Mutating a minibinder against cyclic pyranopterin monophosphate synthase

The target is cyclic pyranopterin monophosphate synthase: MEFTHLNESGRARMVDVGGKDDTNREATARACIKMNRETISMIRDGQMKKGDVLSVAQVGGIMGAKRTSDIIPMCHNIFISGVDIEFKLHEEEIEISAVAKTRGKTGIEMEALTAVSVAALTIYDMCKAVDKGMVISDIMLIKKTGGKSGDYERESI

The starting binder, our first template: MEERFSVSAEFDGDGITFIVRDEEAFRSIARAARLWAEKQSDEYDITFEEEEDDGIYRLKVRFRRKRRRR

Predicted starting complex, target first:
């Protein structure tokens, strides 16, 4: 018993409407910013004049995710249910992770990527007076789930 | 052993809730969020609500676009 889908019966096309396409979607992105050991110490000790570097970068990254469609021309505005950002401080770098979450028809990997990018740029901006040689690197997607193309997970970092 | 700083944010209509599990970190986030929000105050009325429950600190930030009055 076969159901034909290509003729002029609008009913088959109308039944295949996207209400069933909504899924819970997550994406994890990572970035790194390298800096002098002294700069790391100043961040850790709260010695930057513009305020707490990591707290401002949290706000910046979270709002950056929300603003992705405003700055990436081919991205559509999508609902974001949540964004989690974590910093890990090492001796000469800060590792930045973002997990972005939504329920909808569109993947959220660009929002996670934008979150870590803007967080890194915020750290750069707040520290540039004391460290001119900082390098933002390794902006990458780590993991995504819930999309129609299947899950993705980066195997090595 | 590892130095980490983590914040969660939930988005809800015209608002953002920052969720933090450490009091000192929460105070820092609250200061940063208030400063950032003040840059939006020409276009938005912004309200803040802080709450704590069982070691979980929340800053609820709501944005309402201002009406022109003049």
């Amino acid at each position: 018993m076969e159901f034909t889908h290509l003729n002029e019966s609008g009913r088959a096309r109308m039944v295949d409407v996207g209400g069933k396409d909504d899924t819970n979607r997550e994406a994890t992105a990572r970035a790194c910013i390298k800096m002098n050991r002294e700069t790391i110490s100043m961040i850790r000790d709260g010695q930057m004049k513009k305020g707490d570097v990591l707290s401002v970068a949290q706000v910046g990254g979270i709002m950056g995710a929300k603003r992705t469609s405003d700055i990436i021309p081919m991205c559509h505005n999508i609902f974001i249910s949540g964004v989690d950002i974590e910093f890990k401080l090492h001796e000469e770098e800060i590792e930045i992770s973002a997990v972005a979450k939504t329920r909808g028809k569109t993947g959220i990997e660009m929002e996670a990527l934008t979150a870590v990018s803007v967080a890194a740029l915020t750290i750069y901006d707040m520290c540039k007076a004391v460290d001119k040689g900082m390098v933002i690197s390794d902006i990458m997607l780590i993991k995504k789930t819930g999309g129609k193309s299947g899950d993705y997970e980066r195997e090595s970092i | 052993m590892e130095e980490r700083f983590s914040v969660s944010a939930e988005f809800d209509g015209d608002g953002i809730t920052f969720i933090v599990r450490d009091e000192e970190a929460f105070r820092s986030i609250a200061r940063a969020a208030r400063l950032w929000a003040e840059k939006q105050s020409d276009e938005y009325d912004i309200t803040f609500e802080e709450e704590e429950d069982d070691g979980i600190y929340r800053l609820k930030v709501r944005f309402r676009r201002k009406r022109r009055r003049r």

All structures and outcomes here are computed rather than measured, with each effect judged by comparing predicted interfaces.

1. Binder loop residue E3 rests against target R44, forms a salt bridge with it, and shares a backbone hydrogen bond with target L89. If the template acquires E3Q, which way does predicted binding move? Result: Downward, most likely. Q3 keeps the backbone bond and meets R44 with a neutral hydrogen bond. Binder F5 also slips from target S55 and Q58 toward L89, and binder S6 loses its hydrogen bond to target E86, so the cost may lie in these rearrangements more than in the charge.

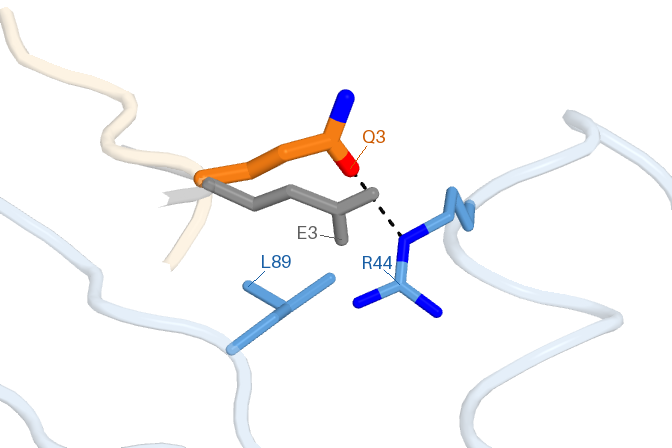
E3Q beside target R44 and L89, with the old side chain gray, the new one orange and target residues blue. Dashes in these pictures mark polar contacts in a single prediction; the text counts only contacts that most of the models share.

2. F5, on the binder's first strand, nestles among target L54, S55, Q58 and F87, and its backbone hydrogen-bonds to the last two. Does F5L make a better or a worse binder? Result: A far worse one, by prediction. Leucine keeps both backbone bonds but packs against only L54 and F87. In this template, the broader aromatic ring probably fills the site more fully.

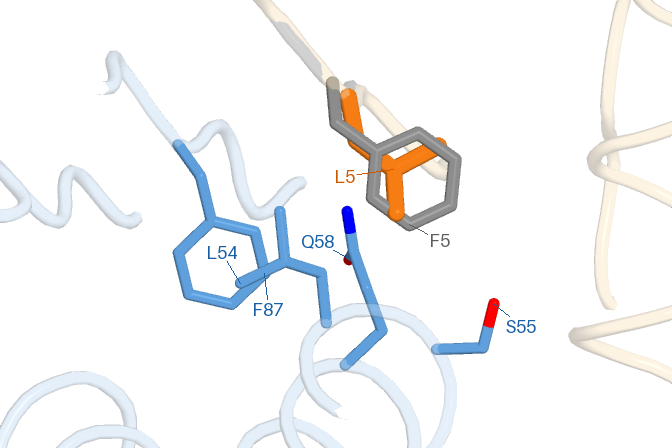
F5L among target L54, S55, Q58 and F87.

3. Binder E3 pairs with target R44, while A33, on the binder's first helix, only grazes target V59. If we make E3A and A33L, does binding suffer? Result: Yes, it is predicted to suffer greatly. L33 reaches V59, but A3 keeps only its backbone bond to target L89, and binder F5 again leaves target S55 and Q58. We cannot divide the blame between the mutations.

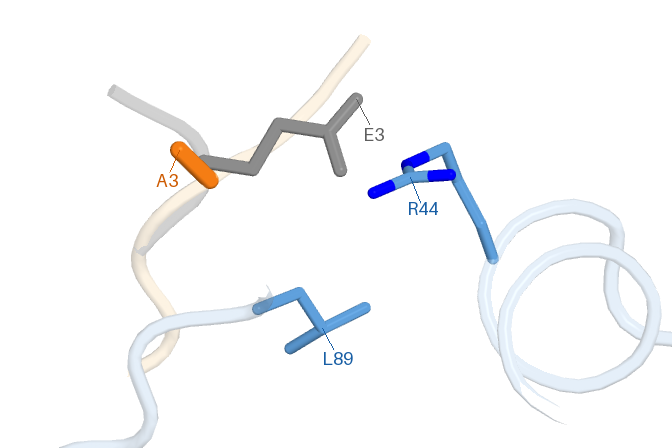
E3A beside target R44 and L89.

4. S6, on the binder's first strand, touches and hydrogen-bonds to target E86. Should we consider S6K a downgrade? Result: No, it is modelled as a lateral move, and the template stays. Lysine gives up the hydrogen bond and lies along target D84 and E86 without forming a salt bridge, perhaps an even trade.

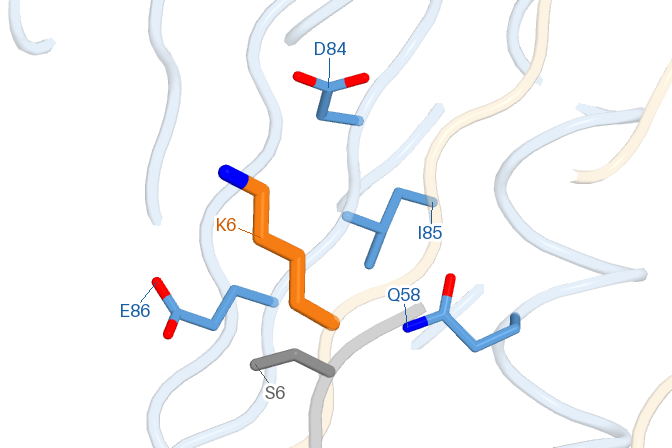
S6K with target Q58, D84, I85 and E86.

5. Binder S8, on the first strand, hydrogen-bonds to target D84, and binder F18, on the second, covers target V59 and I62. Is the candidate with S8D and F18T the better binder? Result: No, it is predicted to be much worse. It cannot be placed reliably on the target, so there are no new contacts to read. Charge repulsion at D84 and lost hydrophobic cover are both plausible causes.

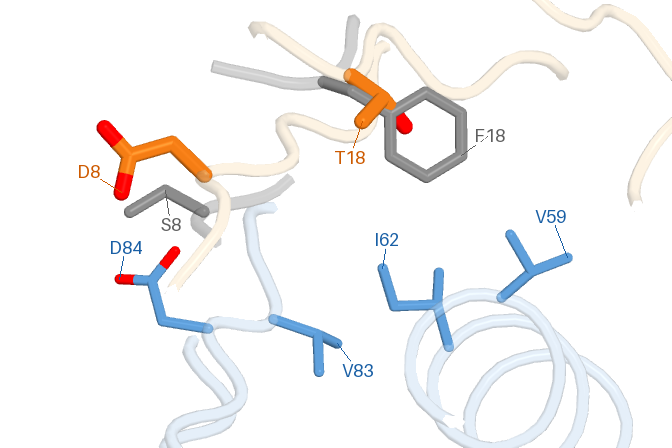
S8D and F18T with target V59, I62, V83 and D84.

6. Return to binder E3 and its salt bridge with target R44. Where does E3T send predicted binding? Result: Probably nowhere, and we keep the template. Threonine lets go of R44 but holds the backbone bond to target L89, and nothing else changes. The salt bridge therefore looks dispensable when neighbouring contacts survive.

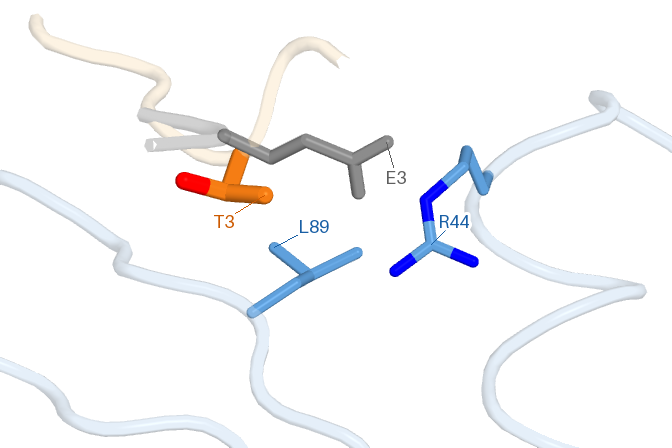
E3T beside target R44 and L89.

7. A9, on the binder's first strand, touches target I62 and pairs its backbone with target V83. Is the binder better or worse with A9G? Result: Better, by prediction, and this candidate becomes the template. Glycine keeps the backbone bond but gives up the I62 contact. Binder V7 now reaches I62 and binder F11 reaches target M63, suggesting that removing a methyl group lets the neighbours settle closer.

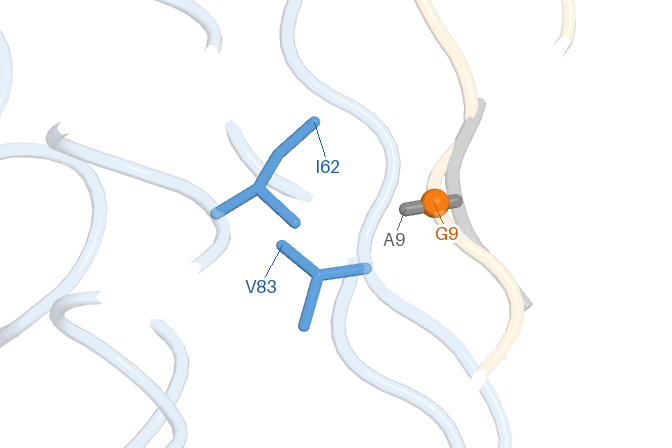
A9G beside target I62 and V83.

8. With G9 in place, binder F5 still sits among target L54, S55, Q58 and F87. Does binding suffer if we make F5L here? Result: Yes, the predicted loss is large. Leucine holds only L54 and F87, and even its backbone bond to Q58 goes, while binder V7 loses target I62. G9 alone apparently cannot make up for the missing ring.

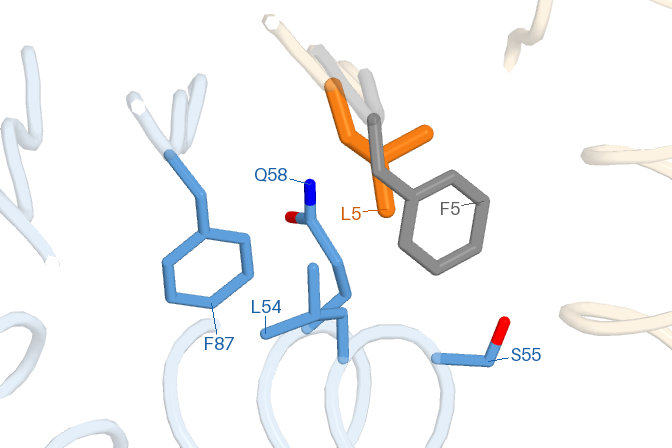
F5L in the G9 template, with target L54, S55, Q58 and F87.

9. Binder F18 now spans V59, I62 and M63 on a target helix. Does F18M count as a downgrade? Result: Yes, a steep one in the prediction. Methionine retains only V59, and binder F5 loses its packing against target S55 and Q58. Hydrophobicity alone seems insufficient, since a slim, flexible chain covers less of this patch than the ring does.

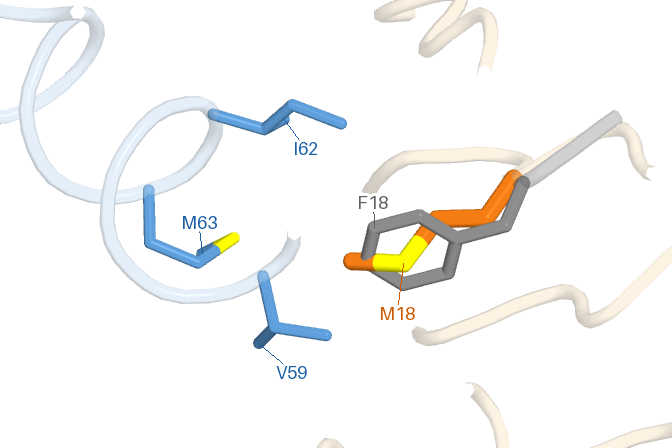
F18M against target V59, I62 and M63.

10. On the binder's first helix, I29 leans on target S55 and Q58, and W36 on target V59 and M63. Do I29Q and W36Y together give the better binder? Result: No, the candidate is predicted to be far worse. Y36 keeps both partners, whereas Q29 merely brushes S55, Q58 and V59, and binder F5 loses packing there too. Suspicion falls on the polar residue at 29, although this pair does not isolate it.

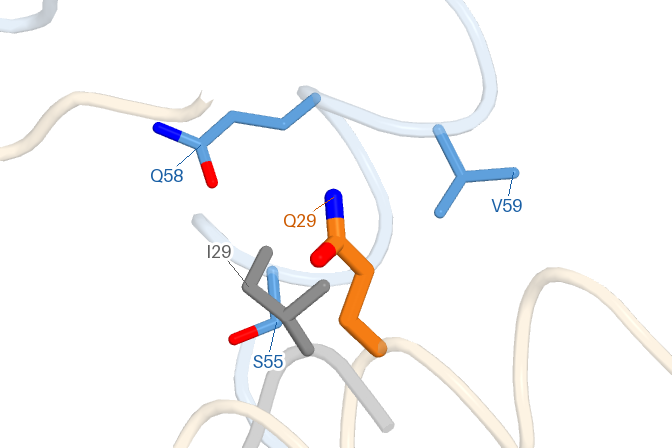
I29Q beside target S55, Q58 and V59.

11. Binder E10, on the first strand, skims target S81 and G82, while binder F18 covers target V59, I62 and M63. Suppose the template acquires E10D and F18Y: how does predicted binding move? Result: Sharply downward. D10 stays peripheral, Y18 loses M63, and the binder shifts on the target. A hydroxyl may fit this nonpolar patch poorly, though E10D could contribute.

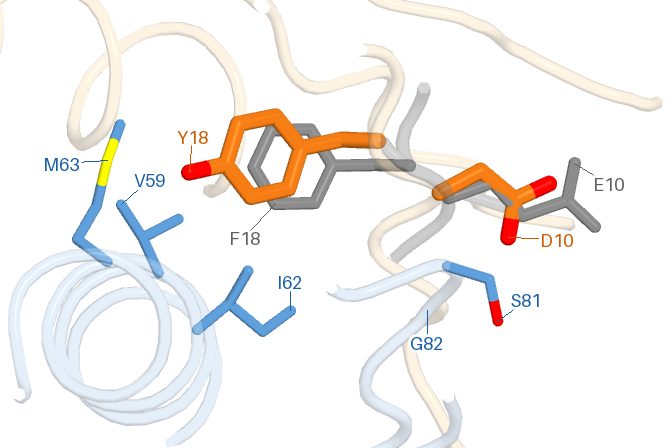
F18Y and E10D with target V59, I62, M63, S81 and G82.

12. Binder E3 holds target R44 and L89, and binder F11, on the first strand, contacts target I62, M63, K66, I80, S81 and V83. Do E3G and F11I make a better or a worse binder? Result: A much worse one, as modelled. G3 makes no stable contact, and I11 keeps just K66, I80 and its backbone bond to S81. A looser loop and an underfilled site may both matter.

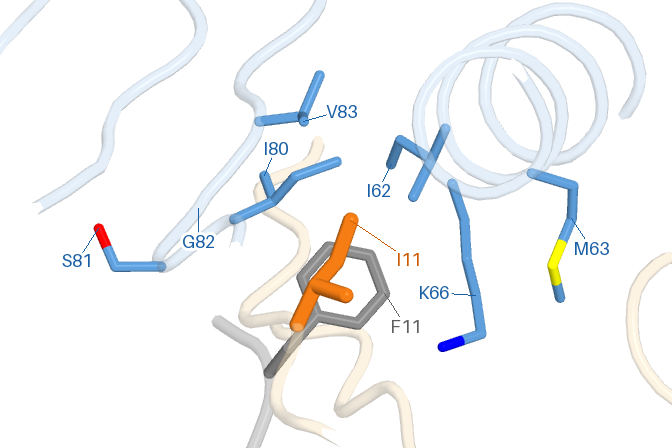
F11I among target I62, M63, K66, I80, S81, G82 and V83.

13. Binder E3 has its salt bridge to target R44, and binder W36 lies over target V59 and M63. If we make E3N and W36Y, does binding suffer? Result: No, it is predicted to improve, and both mutations join G9 in the template. N3 hydrogen-bonds to R44 and keeps the backbone bond to target L89, while Y36 retains both partners. These contacts do not explain the gain or credit either mutation, but the tolerance of Y36 here adds to the suspicion of I29Q in candidate 10.

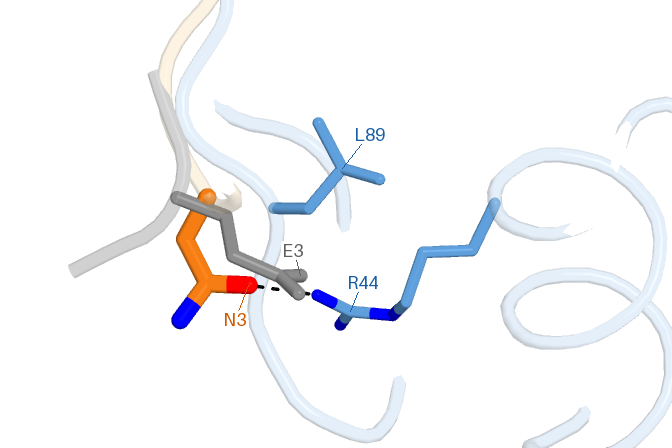
E3N beside target R44 and L89.

14. Binder N3 hydrogen-bonds to target R44 and L89, and binder I29 rests on target S55 and Q58. Is the candidate with N3Y and I29N a downgrade? Result: Yes, a predicted downgrade. Y3 trades its hydrogen bonds for packing against target L54 and L89, and N29 hardly reaches S55 and V59. Either mutation could be responsible, though a polar side chain at 29 again packs poorly.

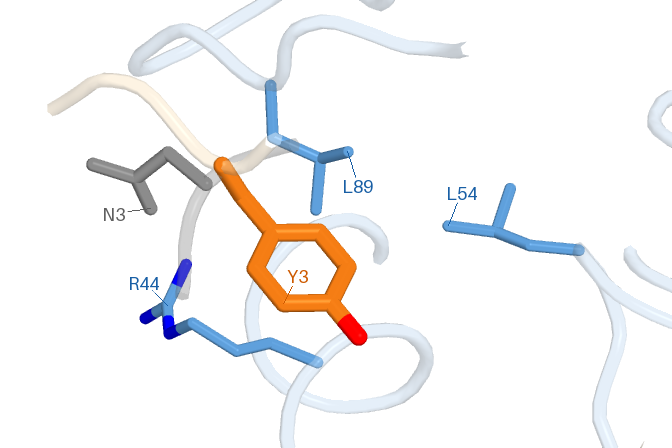
N3Y with target R44, L54 and L89.

15. Binder F5 contacts target L54, S55, Q58 and F87, while A25, on the binder's first helix, only grazes S55. Do F5L and A25H give the better binder? Result: No, the prediction is comparable, so the template stands. L5 packs against F87 alone and binder N3 loses its hydrogen bonds, but H25 and the backbone of binder R4 each gain one to Q58. These may offset the missing ring, although the template has also changed since candidate 8.

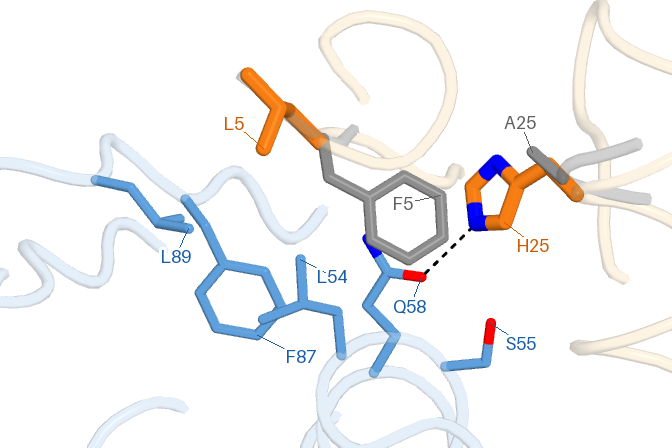
F5L and A25H with target L54, S55, Q58, F87 and L89.

16. V7, on the binder's first strand, touches target Q58 and I62 and pairs its backbone with target I85. In which direction does V7F take predicted binding? Result: Far downward. F7 loses I62 and occupies target L54, S55, Q58 and F87, the very partners of binder F5, which loses S55 and Q58 and gains target L89. The two rings appear to compete for one site.

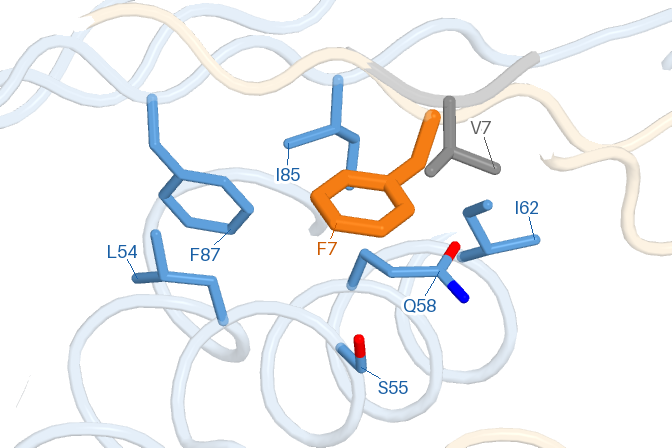
V7F among target L54, S55, Q58, I62, I85 and F87.

17. Binder F5 sits against target L54, S55, Q58 and F87, and binder S6 hydrogen-bonds to target E86. Do F5L and S6F leave us with a better or a worse binder? Result: Neither; predicted binding stays comparable and the template is kept. L5 retains all its partners but S55, and F6 lies across target D84 and E86. That packing may compensate, or this template may simply tolerate leucine better.

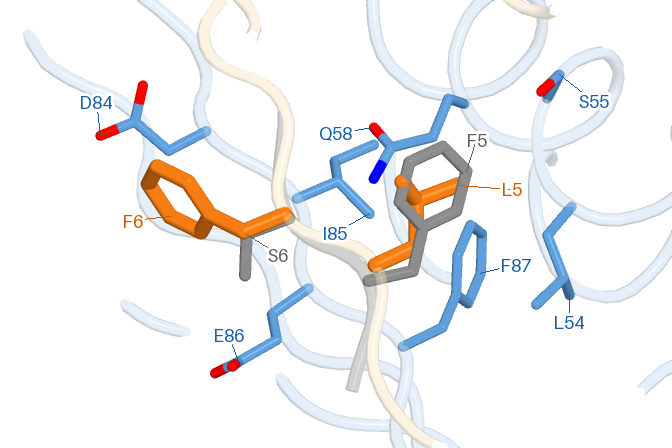
F5L and S6F with target L54, S55, Q58, D84, I85, E86 and F87.

The best design overall carries E3N, A9G and W36Y, has a confidently modelled interface, and is predicted to bind better than the start: MENRFSVSGEFDGDGITFIVRDEEAFRSIARAARLYAEKQSDEYDITFEEEEDDGIYRLKVRFRRKRRRR

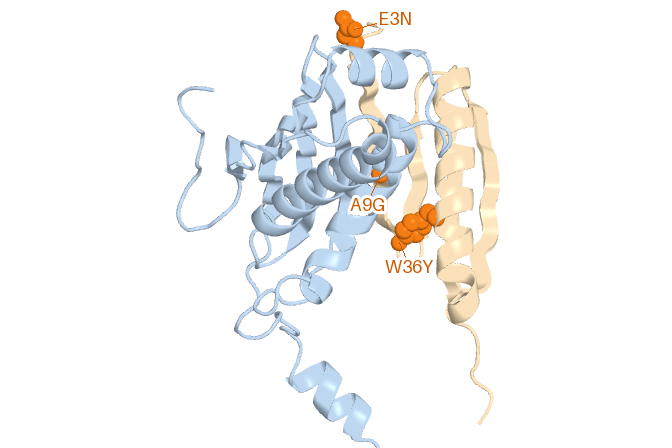
The final complex, with the target pale blue, the binder pale orange and the side chains that differ from the start as orange spheres.

What, then, does this target want? The predictions favor a binder strand and adjoining loop whose backbone, at positions 3, 5, 7, 9 and 11, pairs with target L89, F87, I85, V83 and S81. Along that strand they favor phenylalanine at 5 and 11, a compact valine at 7, and glycine over alanine at 9. Leucine at 5 breaks even only in the later template and alongside a second mutation. Binder position 3 can do without a salt bridge, and position 6 appears permissive.

Over the target helix from S55 to M63, the predictions favor largely nonpolar cover: phenylalanine at binder position 18, isoleucine at 29 and an aromatic ring at 36. In the final model, binder I16 and F63 also touch target M63, while binder S8, S28 and Q40 add hydrogen bonds to target D84, the D52 and S55 pair, and R67, respectively.

The predictions argue against glutamine at binder position 3, a competing ring at 7 and methionine at 18. Less certainly, because these come only in paired mutations, they also discourage aspartate at 8, isoleucine at 11, threonine or tyrosine at 18, and polar side chains at 29.